The target is a DUF4145 domain-containing protein from Enterobacteriaceae, and the sequence used here may be one domain of it.

Target sequence: MDNLDHDLDVYFTIMKKYPDASDDIPGDLPELIYRHYVEYILGASSPSMIVMGCRSTLEAVCKDKTGSDGKLVNLINQMAETGVIPEALKQWAHTIRIFGNDAVHDSSKFFSHEEAMEIKNITRQLLEFIYSFPVRIERMRQSKK

The site is largely helical, with exposed aromatic and aliphatic side chains flanked by charged ones. The binder is a 63-residue miniprotein of two helices joined by a loop.

Starting binder sequence: MKKKSELEEERELKEALLKFMEEFSKSMEKLKKNKGLPTEKLVKDMKEAQLFFEEWFKEILEE

Folding the sequences together gives this model.
Amino acid sequence: MDNLDHDLDVYFTIMKKYPDASDDIPGDLPELIYRHYVEYILGASSPSMIVMGCRSTLEAVCKDKTGSDGKLVNLINQMAETGVIPEALKQWAHTIRIFGNDAVHDSSKFFSHEEAMEIKNITRQLLEFIYSFPVRIERMRQSKK
Amino acid sequence: MKKKSELEEERELKEALLKFMEEFSKSMEKLKKNKGLPTEKLVKDMKEAQLFFEEWFKEILEE
Repeated sequence: MDNLDHDLDVYFTIMKKYPDASDDIPGDLPELIYRHYVEYILGASSPSMIVMGCRSTLEAVCKDKTGSDGKLVNLINQMAETGVIPEALKQWAHTIRIFGNDAVHDSSKFFSHEEAMEIKNITRQLLEFIYSFPVRIERMRQSKK
Repeated sequence: MKKKSELEEERELKEALLKFMEEFSKSMEKLKKNKGLPTEKLVKDMKEAQLFFEEWFKEILEE
């Protein structure tokens, strides 16, 4: 595990960071969720804004799927209770919420780019599970008929 | 234009699922390191999520 292996991992991370914007966006998002992702995450100007955008996008997702309003912590729990996400993903969604609160919680906290990209990746994965994979799975099932 | 074959659709789904699992595992490891010491409950919840995705993946591909 020489510098070469590390350099290749960094290289692949850089390549992932700079894909075409359409390639970085989960498929089959509702228009409101798509706008949140593009405007508040991809368009964010700082690591902290990216993290806040992830929380904002998650809140929009919860409202879309539950039809409810209220505190994000309760909306996430409701998504799990109603089966939009499995219980196993509930902690994943709460991680996005908690990271979105960190700057307010610790007035000296500044997110690194790496931290922000990780929260973005988690948010993207949640969107893929909720919106994109169901469409892909249904397409596969129909192709078997 | 030709429609995607059943094999091509299944391959694309499998590739997307494998990428998802790899990124999930990486994210889980980074959260363990970068957010301080996870509680015993948090570690258990993360392992359960990983097992859920592994079973979910298998069920989808066995259809």

All structures, and the effect of every sequence change, are inferred from computation rather than measured.

The first design substitutes F to W at position 24 and S to Y at position 27, in the binder's first helix, and is predicted to bind no differently from the start. Both positions still pack against the target's W92, while the hydrogen bond from position 27 moves from the target's E118 to T95. The pose shifts, and the binder's L13 and W56 lose contact with the target's F133 and I137, respectively. The larger rings appear to rearrange the interface without improving it, and the starting design is retained.

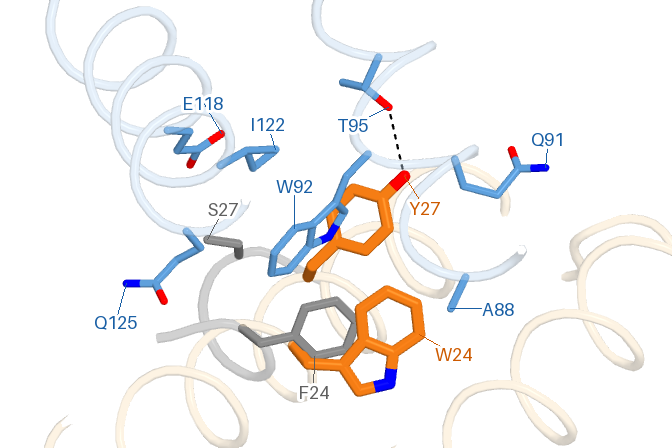
F to W at position 24 and S to Y at position 27 near the target's W92, T95 and E118, with old side chains in gray, new ones in orange and target residues in blue. Dashes in these pictures mark polar contacts in a single prediction; only those that persist from model to model count as bonds in the text.

For the variant with F to L at position 20, the predicted result is a loss of binding relative to the start. The binder's F20 packs against the target's Q125 and F133 and has a backbone hydrogen bond to Q125. With leucine, the complex cannot be modelled confidently. Leucine is also hydrophobic, so the size or flat shape of the ring probably matters.

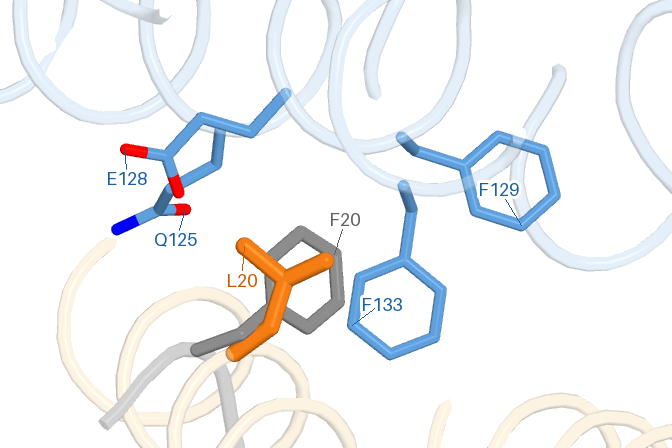
F to L at position 20, with the target's Q125, E128, F129 and F133.

Following L to F at position 17 together with F to L at position 20, the binder is predicted to bind more weakly. Both original residues touch the target's F133, and the variant has no reliable placement. Moving the ring one helical turn does not rescue L20, which alone could account for the loss.

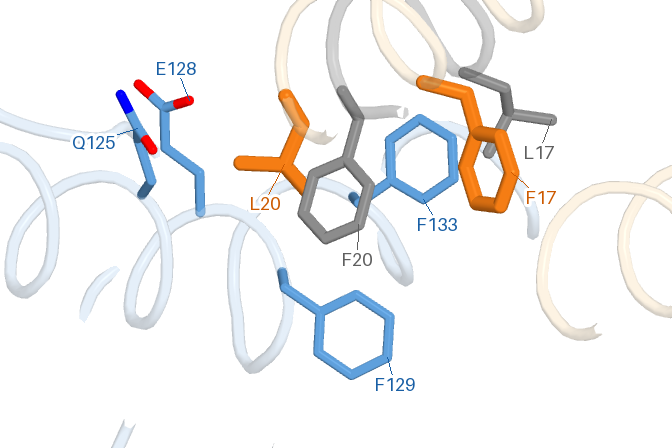
L to F at position 17 and F to L at position 20, with the target's Q125, F129 and F133.

In the second helix, E to D at position 48 with F to K at position 52 registers as a predicted affinity loss. The binder's E48 only grazes the target's A88, whereas F52 covers P86, A88 and F129. The variant's pose is uncertain. A charge on this nonpolar patch is the likelier cause, although the substitutions are not separated.

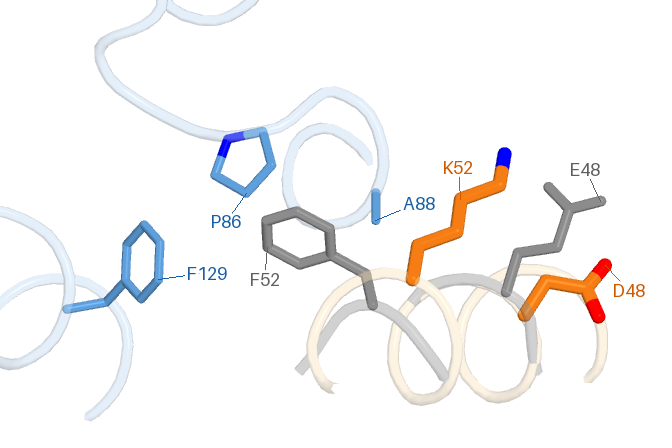
E to D at position 48 and F to K at position 52, with the target's P86, A88 and F129.

Substituting K to E at position 26 leaves predicted binding about the same. Neither residue makes a steady contact with the target, which may explain why the charge reversal is tolerated. The binder's E23 comes close to the target's like-charged D24 and E128 at no evident cost. The starting design remains the best so far.

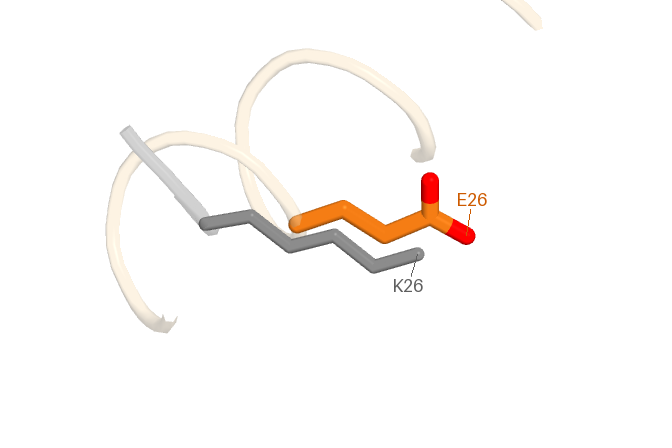
K to E at position 26, with no target residue close enough to be drawn.

The design combining F to L at position 24 and I to M at position 60 shows a loss in computed binding. The binder's F24 rests on the target's W92, and I60 on the target's I137, but the variant cannot be placed with confidence. Removing an aromatic pairing or replacing a branched side chain with a flexible one could each be responsible.

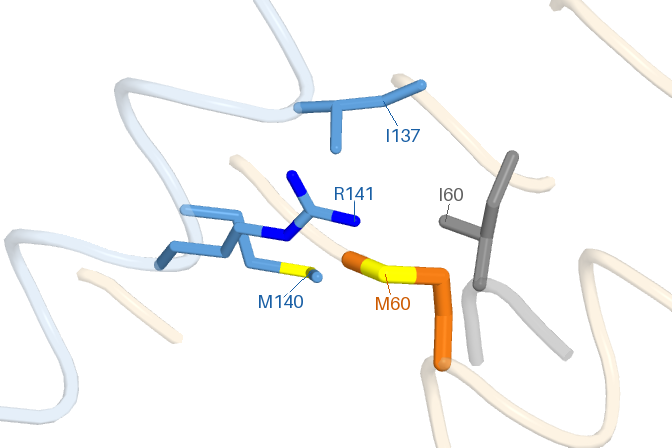
I to M at position 60, with the variant laid onto the earlier design's pose beside the target's I137, M140 and R141.

Following P to F at position 38 and M to L at position 46, the binder is predicted to bind more strongly. Position 38, in the loop, has no steady target contact before or after. In the second helix, L46 packs against the target's W92, where M46 had no lasting contact. The binder's E9 also gains packing with the target's R139, and E10 a salt bridge to K144. Leucine against the tryptophan ring is a plausible source of the gain, but an effect on the loop cannot be excluded. Both substitutions are carried forward in the best design so far.

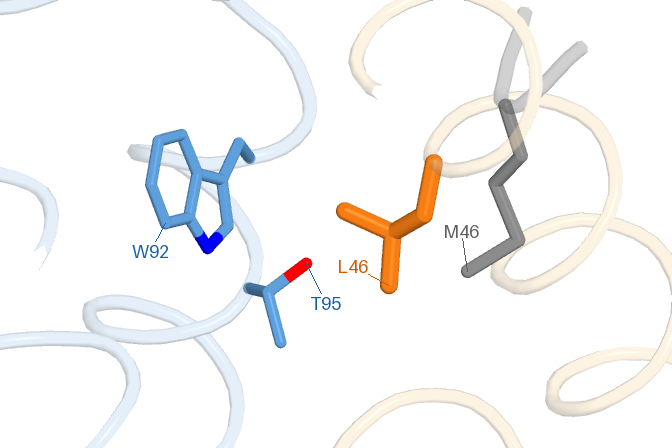
M to L at position 46, with the target's W92 and T95.

The pairing of L to Q at position 13 and E to Y at position 63 registers as a large predicted affinity loss. The binder's L13 sits among the target's F133, R136, I137 and M140. Its terminal E63 forms a salt bridge with the target's R141 and a backbone hydrogen bond to K144. No dependable pose remains, which could reflect a polar amide in a mostly nonpolar cluster, the removal of the acid, or both.

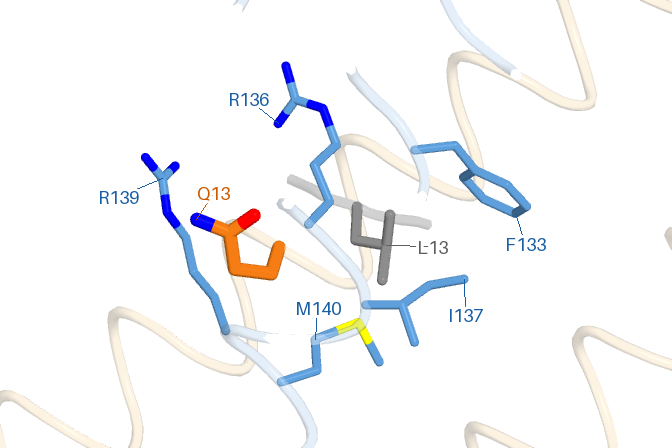
L to Q at position 13, with the target's F133, R136, I137 and M140.

Substituting E to R at position 10 and L to M at position 13 makes no clear difference to predicted binding. The binder's M13 keeps the contacts of leucine, suggesting that this position accepts another hydrophobic side chain of similar size. R10 gives up the salt bridge to the target's K144 and lies near that like charge, but packs against M140. These effects may offset each other, and neither substitution is kept.

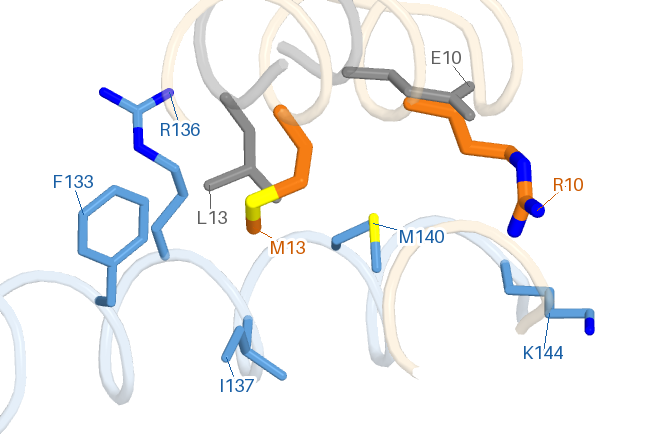
E to R at position 10 and L to M at position 13, with the target's F133, I137, M140 and K144.

For F to H at position 20 with E to K at position 23, the computed result is a large loss relative to the best design so far. Here the binder's F20 contacts the target's Q125, E128 and F133, while E23 only brushes R124 and Q125. The variant's position on the target is unresolved. Histidine is smaller and more polar than phenylalanine, so the result agrees with a need for a large nonpolar ring, though a lysine near the target's R124 may contribute.

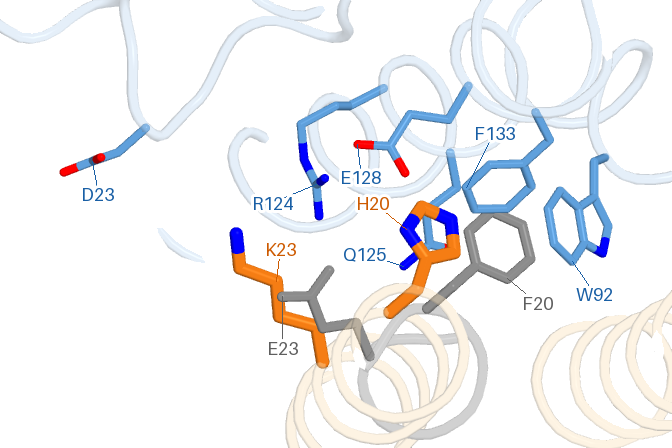
F to H at position 20 and E to K at position 23, with the target's R124, Q125, E128 and F133.

Following F to Q at position 52 alone, the binder is predicted to bind far more weakly. The binder's F52 lies across the target's P86, A88, L89 and F129, and glutamine yields no trustworthy model of the complex. Together with the earlier lysine variant, this suggests that the patch needs hydrophobic cover and that even an uncharged polar side chain is a poor match.

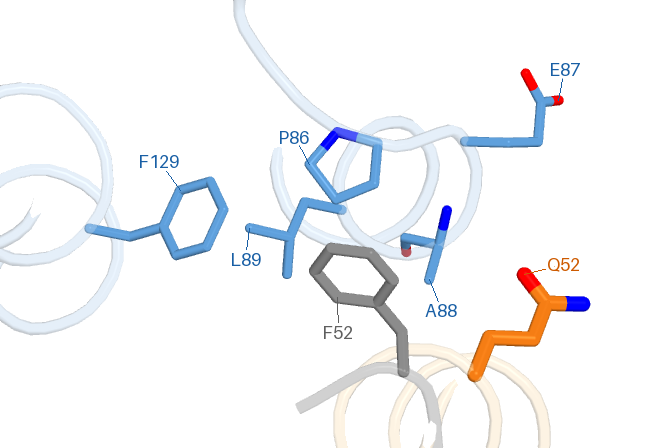
F to Q at position 52, with the target's P86, A88, L89 and F129.

The substitution K to R at position 35 registers as a large predicted affinity loss. Neither side chain at this loop position contacts the target steadily. Elsewhere, the binder's E10 loses its salt bridge to the target's K144, and A16 its packing on F133. The contacts do not explain why so conservative a change has such an effect.

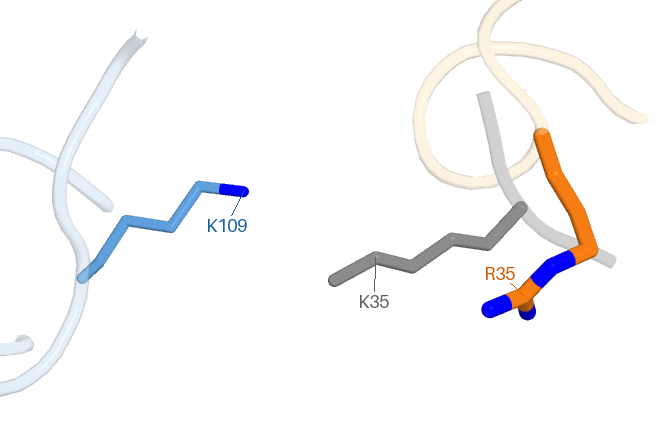
K to R at position 35, with the target's K109.

Substituting A to L at position 16 and L to P at position 42 makes predicted binding much worse. The binder's A16 lies against the target's F133, and L42 against T95 and F99, but the variant has no well-defined pose. Leucine may crowd the space that alanine occupies, while proline reduces nonpolar contact and may distort the second helix. Their shares of the loss are unknown.

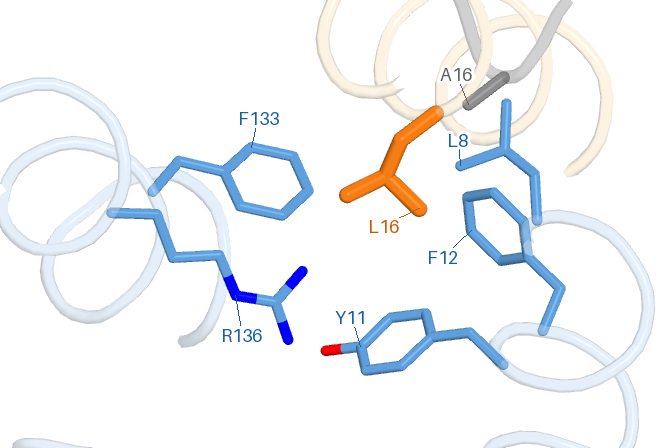
A to L at position 16, with the target's Y11, F12, F133 and R136.

For L to V at position 46, the predicted result is a loss relative to the best design so far. The binder's L46 packs against the target's W92, whereas the shorter V46 makes no steady contact. Methionine also lacks this contact despite its length, so leucine's combination of reach and branching probably suits the ring.

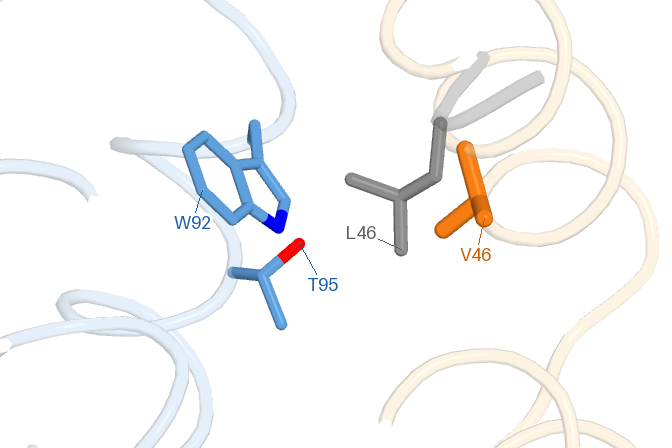
L to V at position 46, with the target's W92 and T95.

Following W to Y at position 56 and I to V at position 60, the binder is expected to bind more weakly. Its Y56 retains the target's F129 and I137 but loses F133, while V60 still touches I137. The binder's L13 and A16 also lose F133, and L31 loses the target's I122. Shrinking both side chains appears to loosen the packing around F133.

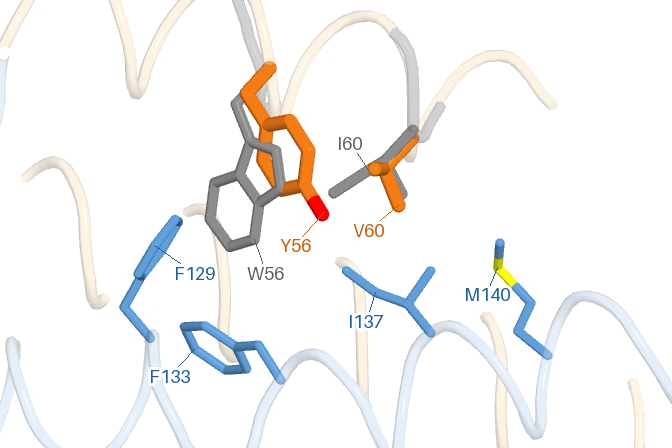
W to Y at position 56 and I to V at position 60, with the target's F129, F133 and I137.

The combination of L to M at position 17 and S to N at position 27 registers as a predicted affinity gain. The binder's M17 keeps leucine's contact with the target's F133, and F57 now packs there too. N27 gives up serine's hydrogen bond to the target's E118 and only skims N121. The salt bridges from the binder's E10 to K144 and from K30 to E118 also disappear. Better packing around F133 may outweigh these polar losses, but neither substitution can be credited alone. Both join the best design so far.

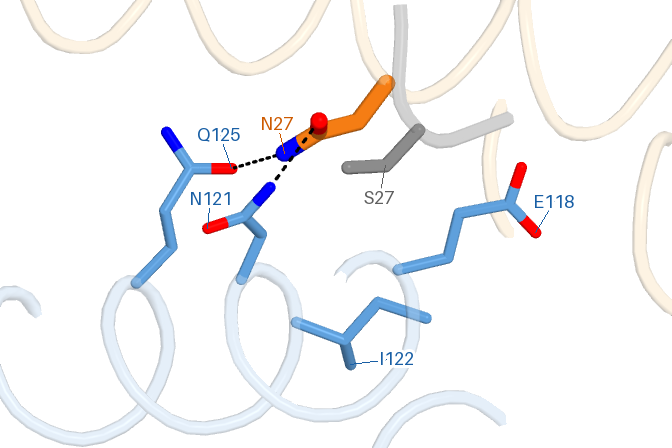
S to N at position 27, with the target's E118, N121, I122 and Q125.

Substituting F to M at position 53 makes predicted binding much better. The binder's M53 touches the same target residues as phenylalanine, namely L89, W92 and F129. Elsewhere, the binder's E10 gains packing with the target's M140, M17 with I137 and L37 with E118, while F52 loses F129 and W56 loses F133. A flexible side chain may let the helices settle more favorably than a rigid ring does, although the contacts alone do not explain the size of the gain. This becomes the best design so far.

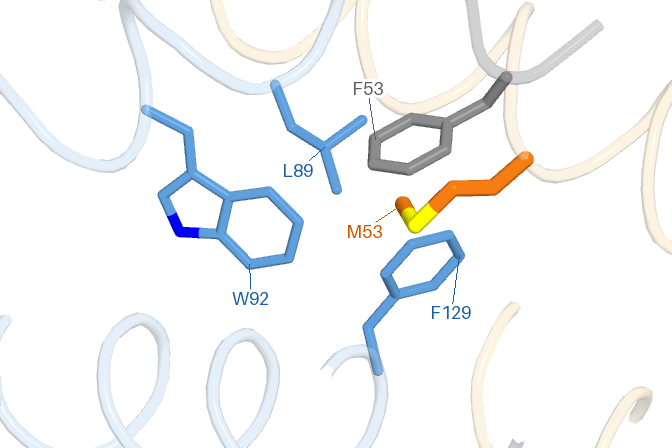
F to M at position 53, with the target's L89, W92 and F129.

For A to D at position 16 with N to Y at position 34, the computed result is a large loss of binding. The binder's D16 forms a salt bridge with the target's R136 but loses alanine's contact with F133. In the loop, Y34 packs against the target's E115 and gives up asparagine's hydrogen bond and packing with E118. The binder's F38 gains the target's T95 and F99, while E6, E9 and L37 lose K144, S143 and E115, respectively. A charge beside F133 or the altered loop contacts could each outweigh the new salt bridge, and neither substitution is kept.

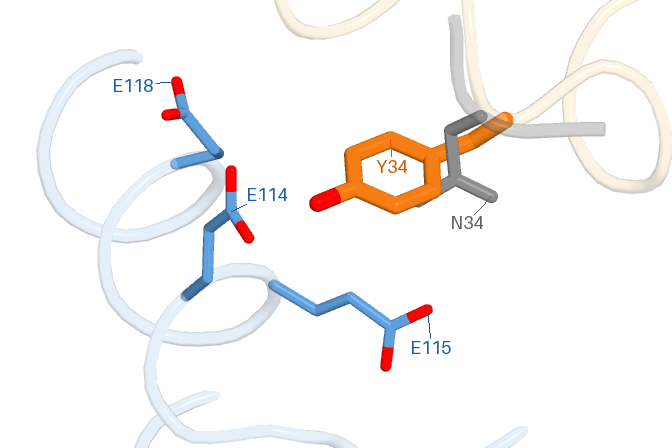
N to Y at position 34, with the old binder laid onto the new pose beside the target's E114, E115 and E118.

The best design overall carries L to M at position 17, S to N at position 27, P to F at position 38, M to L at position 46 and F to M at position 53. It has a confidently modelled interface and is predicted to bind far better than the start.

Final binder sequence: MKKKSELEEERELKEAMLKFMEEFSKNMEKLKKNKGLFTEKLVKDLKEAQLFMEEWFKEILEE

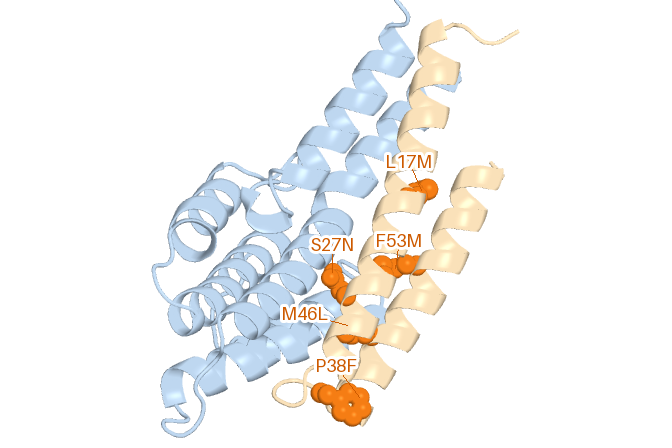
The whole final complex, with the target in pale blue, the binder in pale orange and the side chains that differ from the start as orange spheres.

The predictions favor well-fitted hydrophobic cover over two adjoining parts of the target. Around the target's F133 and I137, they favor binder residues with phenylalanine's large nonpolar ring at 20, leucine or methionine at 13, alanine at 16, methionine at 17, and bulky W56, F57 and I60. Across the target's P86, A88, L89, W92 and F129, they favor phenylalanine at binder position 52, flexible methionine at 53, leucine at 46 and an aromatic ring at 24. The binder's L37 and L42 extend this cover to the target's F99. The evidence is most direct for positions 20, 46, 52 and 53, each of which is varied alone.

Polar contacts border this surface in the final model. The binder's E9, E10 and E63 pair with the target's R139, K144 and R141, and its N27 and N34 hydrogen bond to Q125 and E118. Individual salt bridges appear less decisive than packing, since one design improves while losing them and another worsens while gaining one. The predictions disfavor polar or charged side chains at binder position 52, smaller ones at 20 and 46, and, for no evident reason, arginine at 35. Less certainly, because the substitutions come in pairs, they also disfavor a polar residue at 13, bulk or charge at 16, proline at 42 and shrinking 56 and 60 together.